# Design review of a minibinder for a phage terminal repeat-encoded protein

The target is the terminal repeat-encoded protein from unclassified Caudoviricetes, or possibly one domain of it.

Target sequence: MNLIFERDDWSVDHEIIIKFKDGNFDWIDPLVSVHEDDGKLVVENERGHTYDYMLDDIEKYRIRVYSSEDIYDVEG

Starting binder sequence: QSATERNVELFMRIYRRYMRRKKASGVSPRKARFDLEALLEIFEWFSEDEKRMAISRLKSSNGDEEFIKLLEELMQ

The predicted pose of the binder on its target:
């Protein structure tokens, strides 16, 4: 098992976007962890769901981080 | 449902989040910017067919004209 990402700041949201070699995408949010295990990318969301993807099927992926530190509304 | 249709539906789910957060009072501009960046990255990864379908769905759903124009320019 090779840990890629583990959420350690629960005030910050995370998500992952995965592109597969066959042209499909997947999007998992809110993201809790990503690790590699036995040729698989294993992704866990905040609700405890795990998604297993074969690494050989993945073209690329991006773990995206959002900070919610702003405290006020936006003027258009 | 084709892979193209599924991928564009994922794009549209993120777009709806983007528009909700862009319009919401009291929401940080970083959230809307975070969503915009996701949309642009996914669009860049899209095939020609996916790009055309995404723009078509945005137009048919009375989507944001400024955003649609941006996507059309990225296809140039």
């Amino acid at each position: 098992m090779n840990l890629i990402f583990e959420r350690d700041d629960w005030s910050v949201d995370h998500e992952i976007i995965i592109k597969f070699k066959d042209g499909n995408f997947d999007w998992i949010d809110p993201l809790v962890s990503v690790h590699e295990d036995d040729g698989k990318l294993v992704v866990e969301n905040e609700r405890g769901h795990t998604y297993d993807y074969m690494l050989d099927d993945i073209e690329k992926y991006r773990i995206r981080v959002y900070s919610s530190e702003d405290i006020y509304d936006v003027e258009g | 449902q084709s892979a193209t249709e599924r991928n564009v539906e994922l794009f549209m789910r993120i777009y709806r989040r983007y528009m909700r957060r862009k319009k919401a009072s009291g929401v940080s501009p970083r959230k809307a910017r975070f969503d915009l960046e996701a949309l642009l990255e996914i669009f860049e990864w899209f095939s020609e067919d996916e790009k055309r379908m995404a723009i078509s769905r945005l137009k048919s759903s009375n989507g944001d004209e400024e955003f649609i124009k941006l996507l059309e320019e990225l296809m140039q």

All structures and outcomes described here are predictions from computation, and none has been measured in an experiment.

Step 1. The binder takes glutamine in place of Arg6 and methionine in place of Phe34, and ranks far lower. Gln6 gives up arginine's salt bridge to target Asp26 and hydrogen bond to the Phe25 backbone. In a shifted pose, Met34 keeps target Tyr66 and reaches Asp13 and Asp29, but leaves Glu15, Arg64 and Val65. Either loss could be responsible, and the starting design remains the current lead.

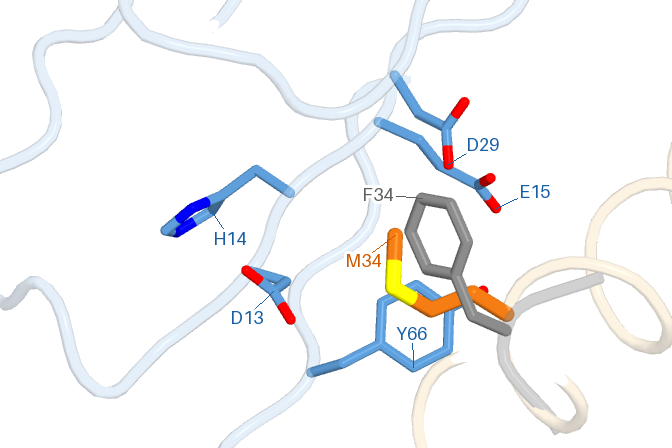
Methionine (new, orange) in place of Phe34 (old, gray), with target Asp13, Glu15, Asp29 and Tyr66 in blue and the old binder overlaid on the new pose. In every panel, a dashed line is a polar contact in that particular model; a bond that most other predictions lack is treated as absent in the text.

Step 2. With aspartate in place of Glu50 and alanine in place of Lys69, the design ranks higher and becomes the current lead. Position 50, in helix 3, only grazes the target before and after, and position 69 has no lasting contact. Binder Glu37 gains a salt bridge to target Arg64, which may help, but the mutated residues' own contacts do not explain the gain.

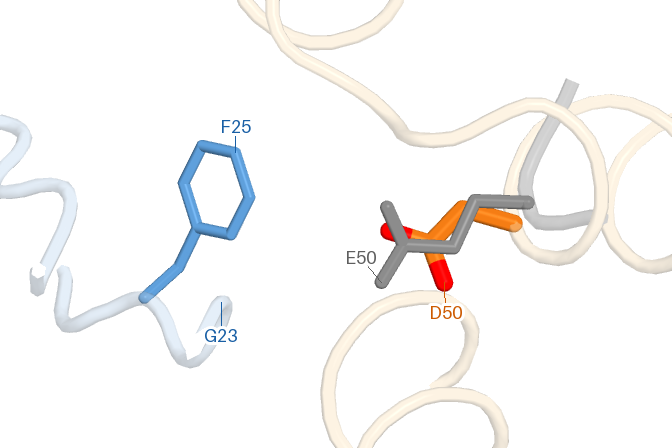
Aspartate in place of Glu50, with target Gly23 and Phe25.

Step 3. Leucine in place of Arg21 and lysine in place of Glu41 bring a large predicted loss. Glu41, in helix 2, forms salt bridges with target Arg62 and Arg64, whereas lysine sets a positive charge beside Arg62. Repulsion is the likelier cause, since binder Arg21 only brushes target Asp13 in the current lead.

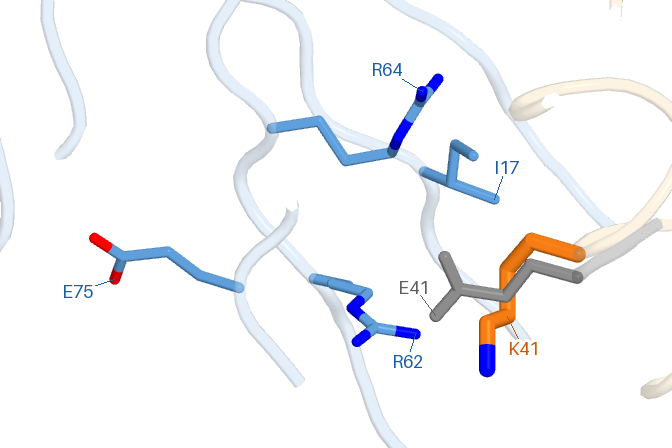
Lysine in place of Glu41, with target Ile17, Arg62 and Arg64.

Step 4. Alanine in place of Arg17 and arginine in place of Glu41 are computed to be strongly unfavorable. Alanine removes helix 1's salt bridges to target Glu15 and Asp29, along with a contact to Trp27. Arg41 meanwhile faces the like charges of target Arg62 and Arg64. Both mutations plausibly spoil the charge match.

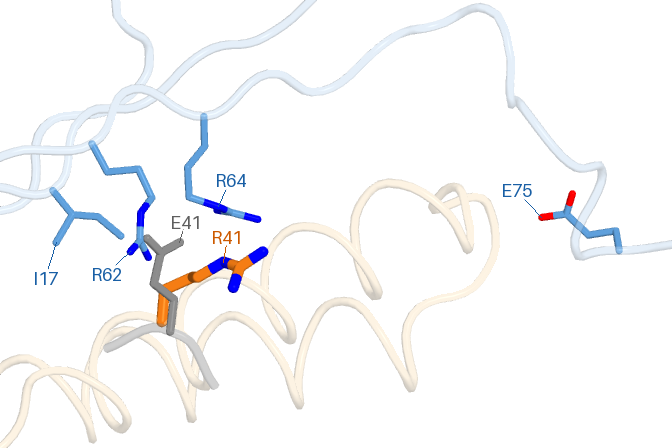
Arginine in place of Glu41, with target Ile17, Arg62 and Arg64.

Step 5. Given asparagine in place of Arg17 and serine in place of Arg30, the modelled interface deteriorates sharply. Neither short side chain keeps a steady contact, so position 17 loses target Glu15, Asp29 and Trp27, and position 30 loses target Tyr66. The pose also moves. With binder Glu41 intact this time, the result adds to the suspicion that Arg17 matters.

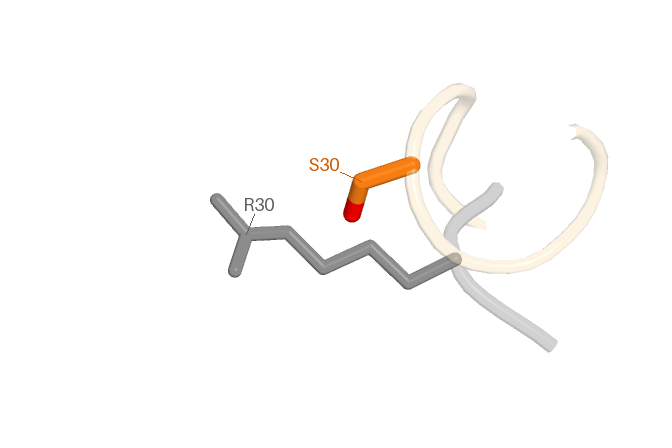
Serine in place of Arg30, with the old binder overlaid and no target residue near enough to draw.

Step 6. A design with tryptophan in place of Ile14 and glutamate in place of Phe34 is predicted to bind much worse. Trp14 adds target Glu15 and Ile17 to the existing Trp27 contact. However, the pose shifts, and Glu34 merely skims target Arg64 where phenylalanine lay against Glu15, Arg64 and Tyr66. An acid probably substitutes poorly for the ring, although tryptophan's bulk could also displace the binder.

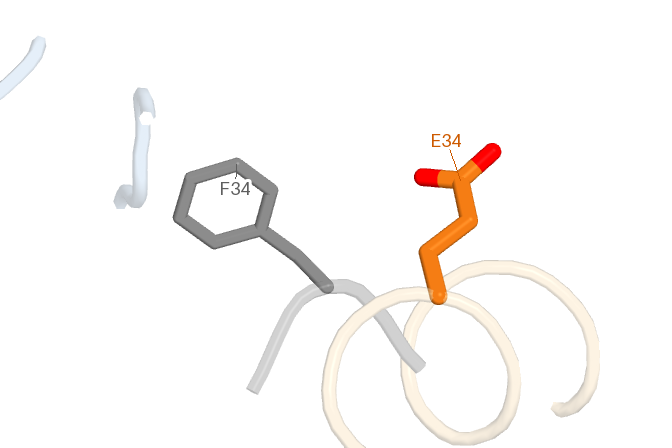
Glutamate in place of Phe34, with the old binder overlaid and no target residue within drawing range.

Step 7. Glutamate in place of Leu10 and isoleucine in place of Glu37 rank far lower. No reliable pose emerges, so only the old contacts offer clues. Leu10 rests against target Phe25, Asp26 and Trp27, an aromatic and acidic patch likely to disfavor a negative charge. Isoleucine also cannot reproduce Glu37's salt bridge to target Arg64.

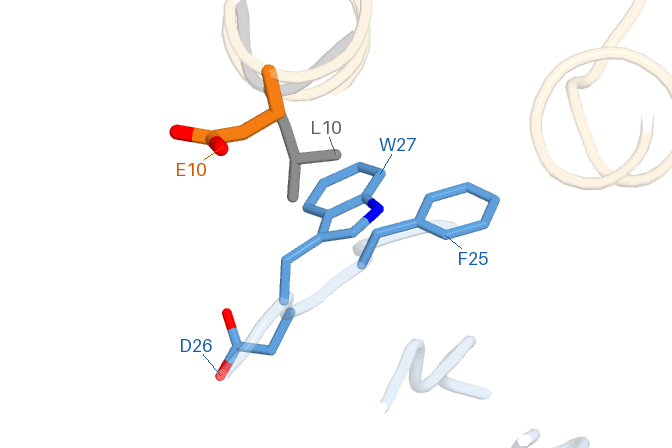
Glutamate in place of Leu10, with target Phe25, Asp26 and Trp27.

Step 8. Histidine in place of Ser28 and aspartate in place of Glu37 leave the ranking about level, and neither is kept. Loop position 28 loses a faint contact with target Tyr66, and the shorter Asp37 no longer bridges to target Arg64. That salt bridge therefore looks dispensable, which weakens it as an explanation for step 2.

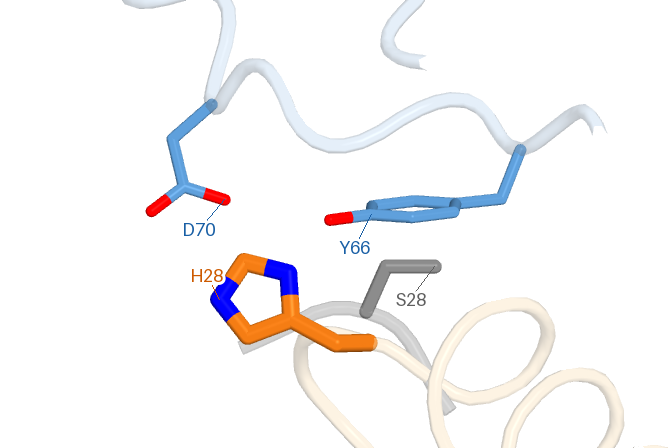
Histidine in place of Ser28, with target Tyr66 and Asp70.

Step 9. Lysine in place of Arg30, with glutamate back in place of Asp50, produces a large predicted loss. Lys30 retains only a trace of arginine's contact with target Tyr66, while position 50 trades a marginal contact with target Phe25 for one with Gly23. These small differences do not explain so large a drop.

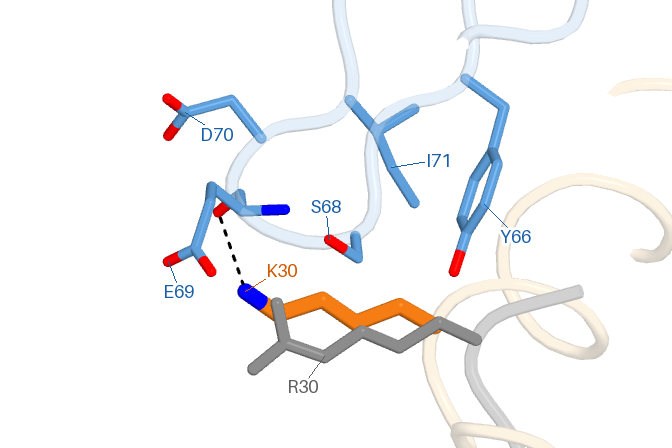
Lysine in place of Arg30, with target Tyr66, Asp70 and Ile71.

Step 10. With methionine in place of Leu10 and leucine in place of Phe46, the design is predicted to bind worse. Met10 keeps target Phe25 and Trp27 but loses Asp26, and Leu46 still meets target Phe25. Nearby, binder Asn7 loses its hydrogen bond to the Phe25 backbone, and binder Arg13 leaves Trp27. Both replacements are hydrophobic, which suggests that side-chain shape also matters here.

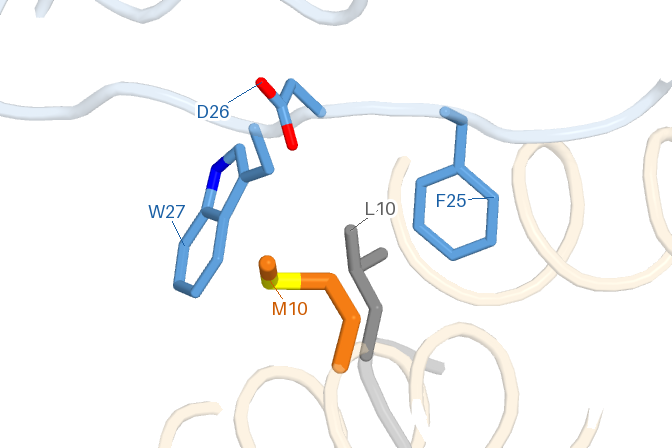
Methionine in place of Leu10, with target Phe25, Asp26 and Trp27.

Step 11. Asparagine in place of Arg30 and tyrosine in place of Glu41 are computed to be roughly neutral, and the current lead stands. Asn30 keeps target Tyr66 and adds Asp70. Tyr41 forgoes the salt bridges but lies against target Arg62 and Arg64. Aromatic rings often pair well with arginine, so position 41 may not need an acid, unless Asn30 is masking a cost.

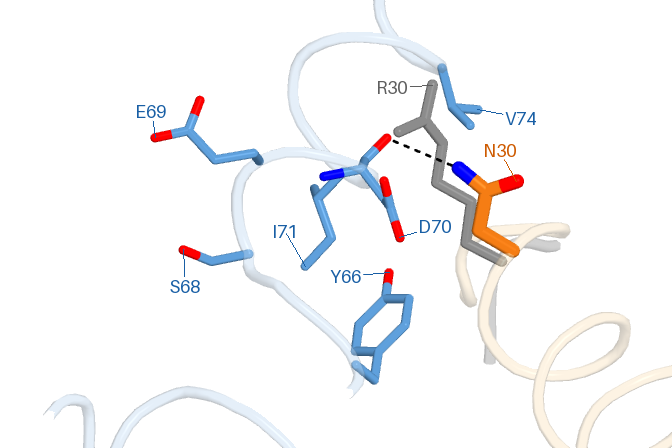
Asparagine in place of Arg30, with target Tyr66, Asp70 and Ile71.

Step 12. Leucine goes in place of Asn7 and isoleucine in place of Arg13, and the design ranks far lower. It cannot be placed on the target with confidence. In the current lead, Asn7 hydrogen-bonds to the backbone of target Gly23 and Phe25, and Arg13 leans on target Trp27. A leucine side chain cannot form such bonds, so an anchor is probably lost, though Ile13 may contribute.

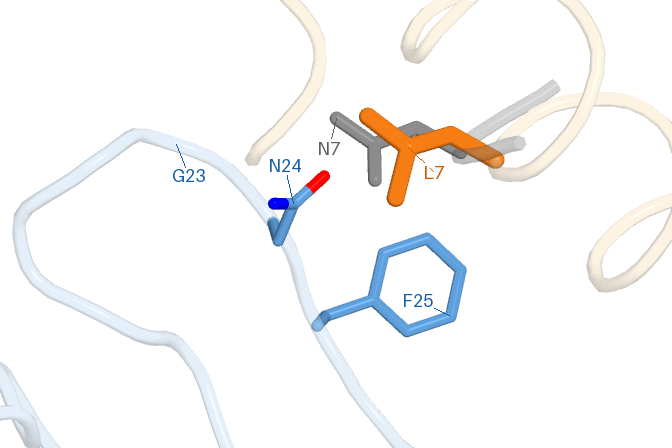
Leucine in place of Asn7, with target Gly23, Asn24 and Phe25.

Step 13. Arginine in place of Lys23 and methionine in place of Arg33 yield a predicted gain, and both join the current lead. Neither position touches the target consistently before or after, so the contacts leave this result unexplained.

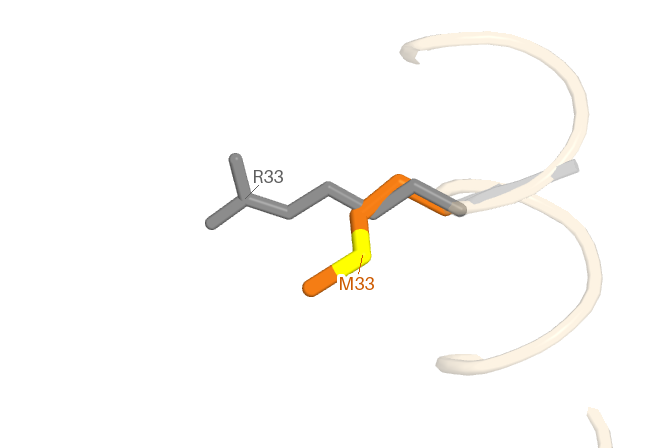
Methionine in place of Arg33, with no target residue near enough to draw.

Step 14. Threonine in place of Ala3 and tyrosine in place of Leu10 are computed to be unfavorable. Thr3 turns a faint contact with target Asn24 into a hydrogen bond, but Tyr10 loses target Phe25 and Asp26, keeping only Trp27. As the pose shifts, binder Arg6 bridges to target Asp26, while binder Arg13 and Arg17 come off Trp27. The larger ring probably fits leucine's space poorly.

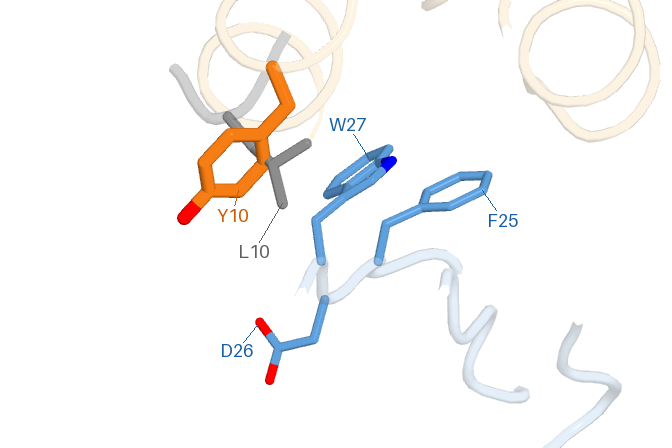
Tyrosine in place of Leu10, with target Phe25, Asp26 and Trp27.

Step 15. With isoleucine in place of Ala3 and leucine in place of Arg30, the modelled interface improves, making this the current lead. Ile3 sits against target Asn24 more fully than alanine, and position 30 moves from target Tyr66 to Ile71. In the shifted pose, binder Phe34 leaves target Glu15 and also meets Ile71. Binder Arg17 trades target Trp27 for Tyr66, whose backbone hydrogen-bonds to binder Arg21. A hydrophobic cluster around Ile71 is a plausible reason, but neither mutation is tested alone.

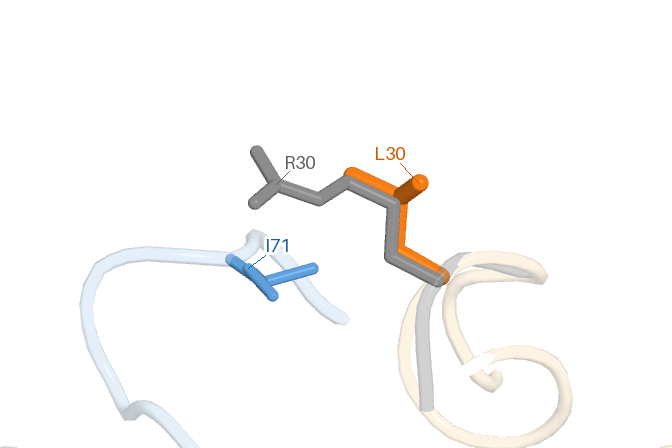
Leucine in place of Arg30, with target Ile71 and the old binder overlaid.

Step 16. Leucine in place of Ile3 and tryptophan in place of Ile42 lead to a large predicted loss. Both keep their target partners and add to them, with position 3 touching Gly23 as well as Asn24, and position 42 touching Phe25 as well as Ile17. Yet binder Asn7 loses its hydrogen bond to the Phe25 backbone. Crowding may outweigh the added contact.

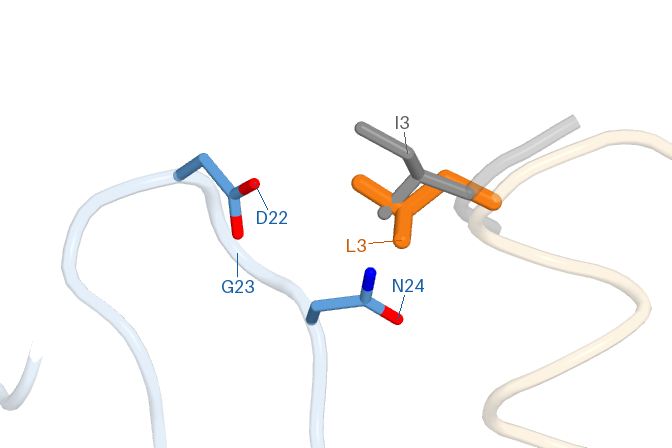
Leucine in place of Ile3, with target Asp22, Gly23 and Asn24.

Step 17. The design carrying alanine in place of Glu37 and aspartate in place of Glu41 ranks lower. Ala37 touches target Arg64 without the salt bridge, while Asp41 still bridges to target Arg62 and Arg64. The pose shifts, separating binder Leu10 from target Asp26 and breaking binder Arg17's bridge to target Glu15. The shorter side chains may draw helix 2 inward at helix 1's expense.

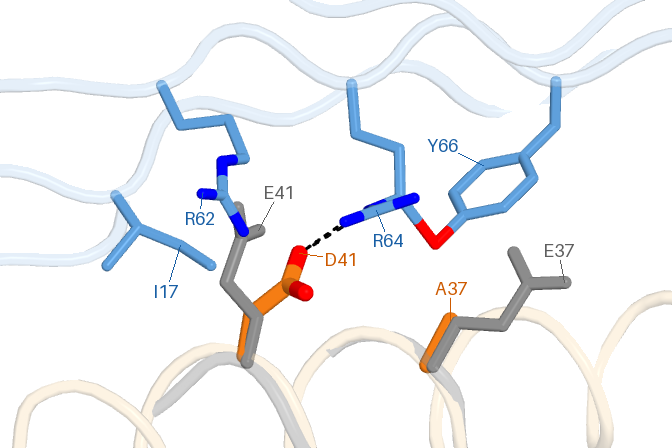
Aspartate in place of Glu41 and alanine in place of Glu37, with target Ile17, Arg62, Arg64 and Tyr66 and the old binder overlaid.

Step 18. With asparagine in place of Gly26 and isoleucine in place of Leu30, the modelled interface deteriorates. Ile30 only grazes target Tyr66, and binder positions 30 and 34 both lose target Ile71. Isoleucine branches closer to the backbone and may fit less well. Position 26 has no steady contact either way, though replacing glycine could constrain its loop.

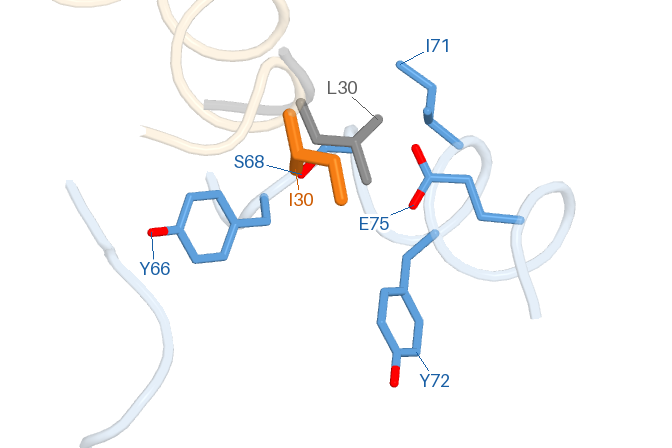
Isoleucine in place of Leu30, with target Tyr66, Ile71 and Tyr72 and the old binder overlaid.

The best design overall comes from step 15 and ranks far higher than the start. It carries Asp50 and Ala69 from step 2, Arg23 and Met33 from step 13, and Ile3 and Leu30 from step 15. Its interface is predicted with confidence.

Final binder sequence: QSITERNVELFMRIYRRYMRRKRASGVSPLKAMFDLEALLEIFEWFSEDDKRMAISRLKSSNGDEEFIALLEELMQ

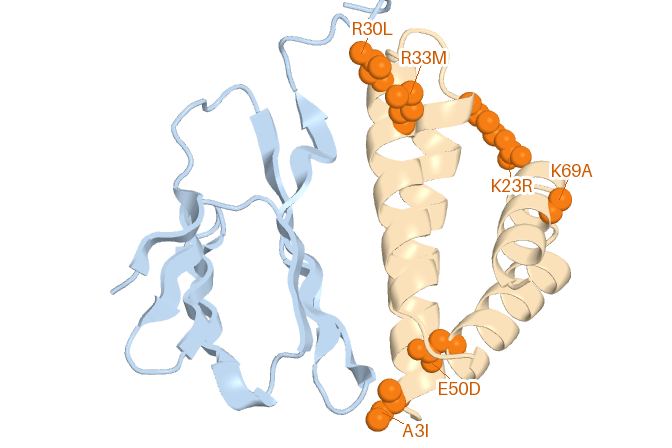
The final complex, with the target pale blue, the binder pale orange and side chains that differ from the start shown as orange spheres.

Because the mutations come in pairs, preferences at single positions are inferences. Along helix 1, the predictions favor isoleucine at position 3 against target Asn24, asparagine at 7 for the backbone of target Gly23 and Phe25, and leucine at 10 across target Phe25 to Trp27. Binder Arg13 and Ile14 also cover Trp27, and arginine at 17 pairs with target Glu15 and Asp29.

Along helix 2, the predictions favor leucine at 30 and phenylalanine at 34 around target Ile71, and glutamate at 41 facing target Arg62 and Arg64, where tyrosine also appears tolerated. Binder Ile42, Trp45 and the adjoining Phe46 provide hydrophobic cover for target Ile17 and Phe25, although Trp45 is never varied. The modelled outcomes argue against a positive charge at 41, a short neutral residue at 17, acids at 10 or 34, extra bulk at 10 or 42, and changes that disturb Asn7's hydrogen bonds to the target backbone.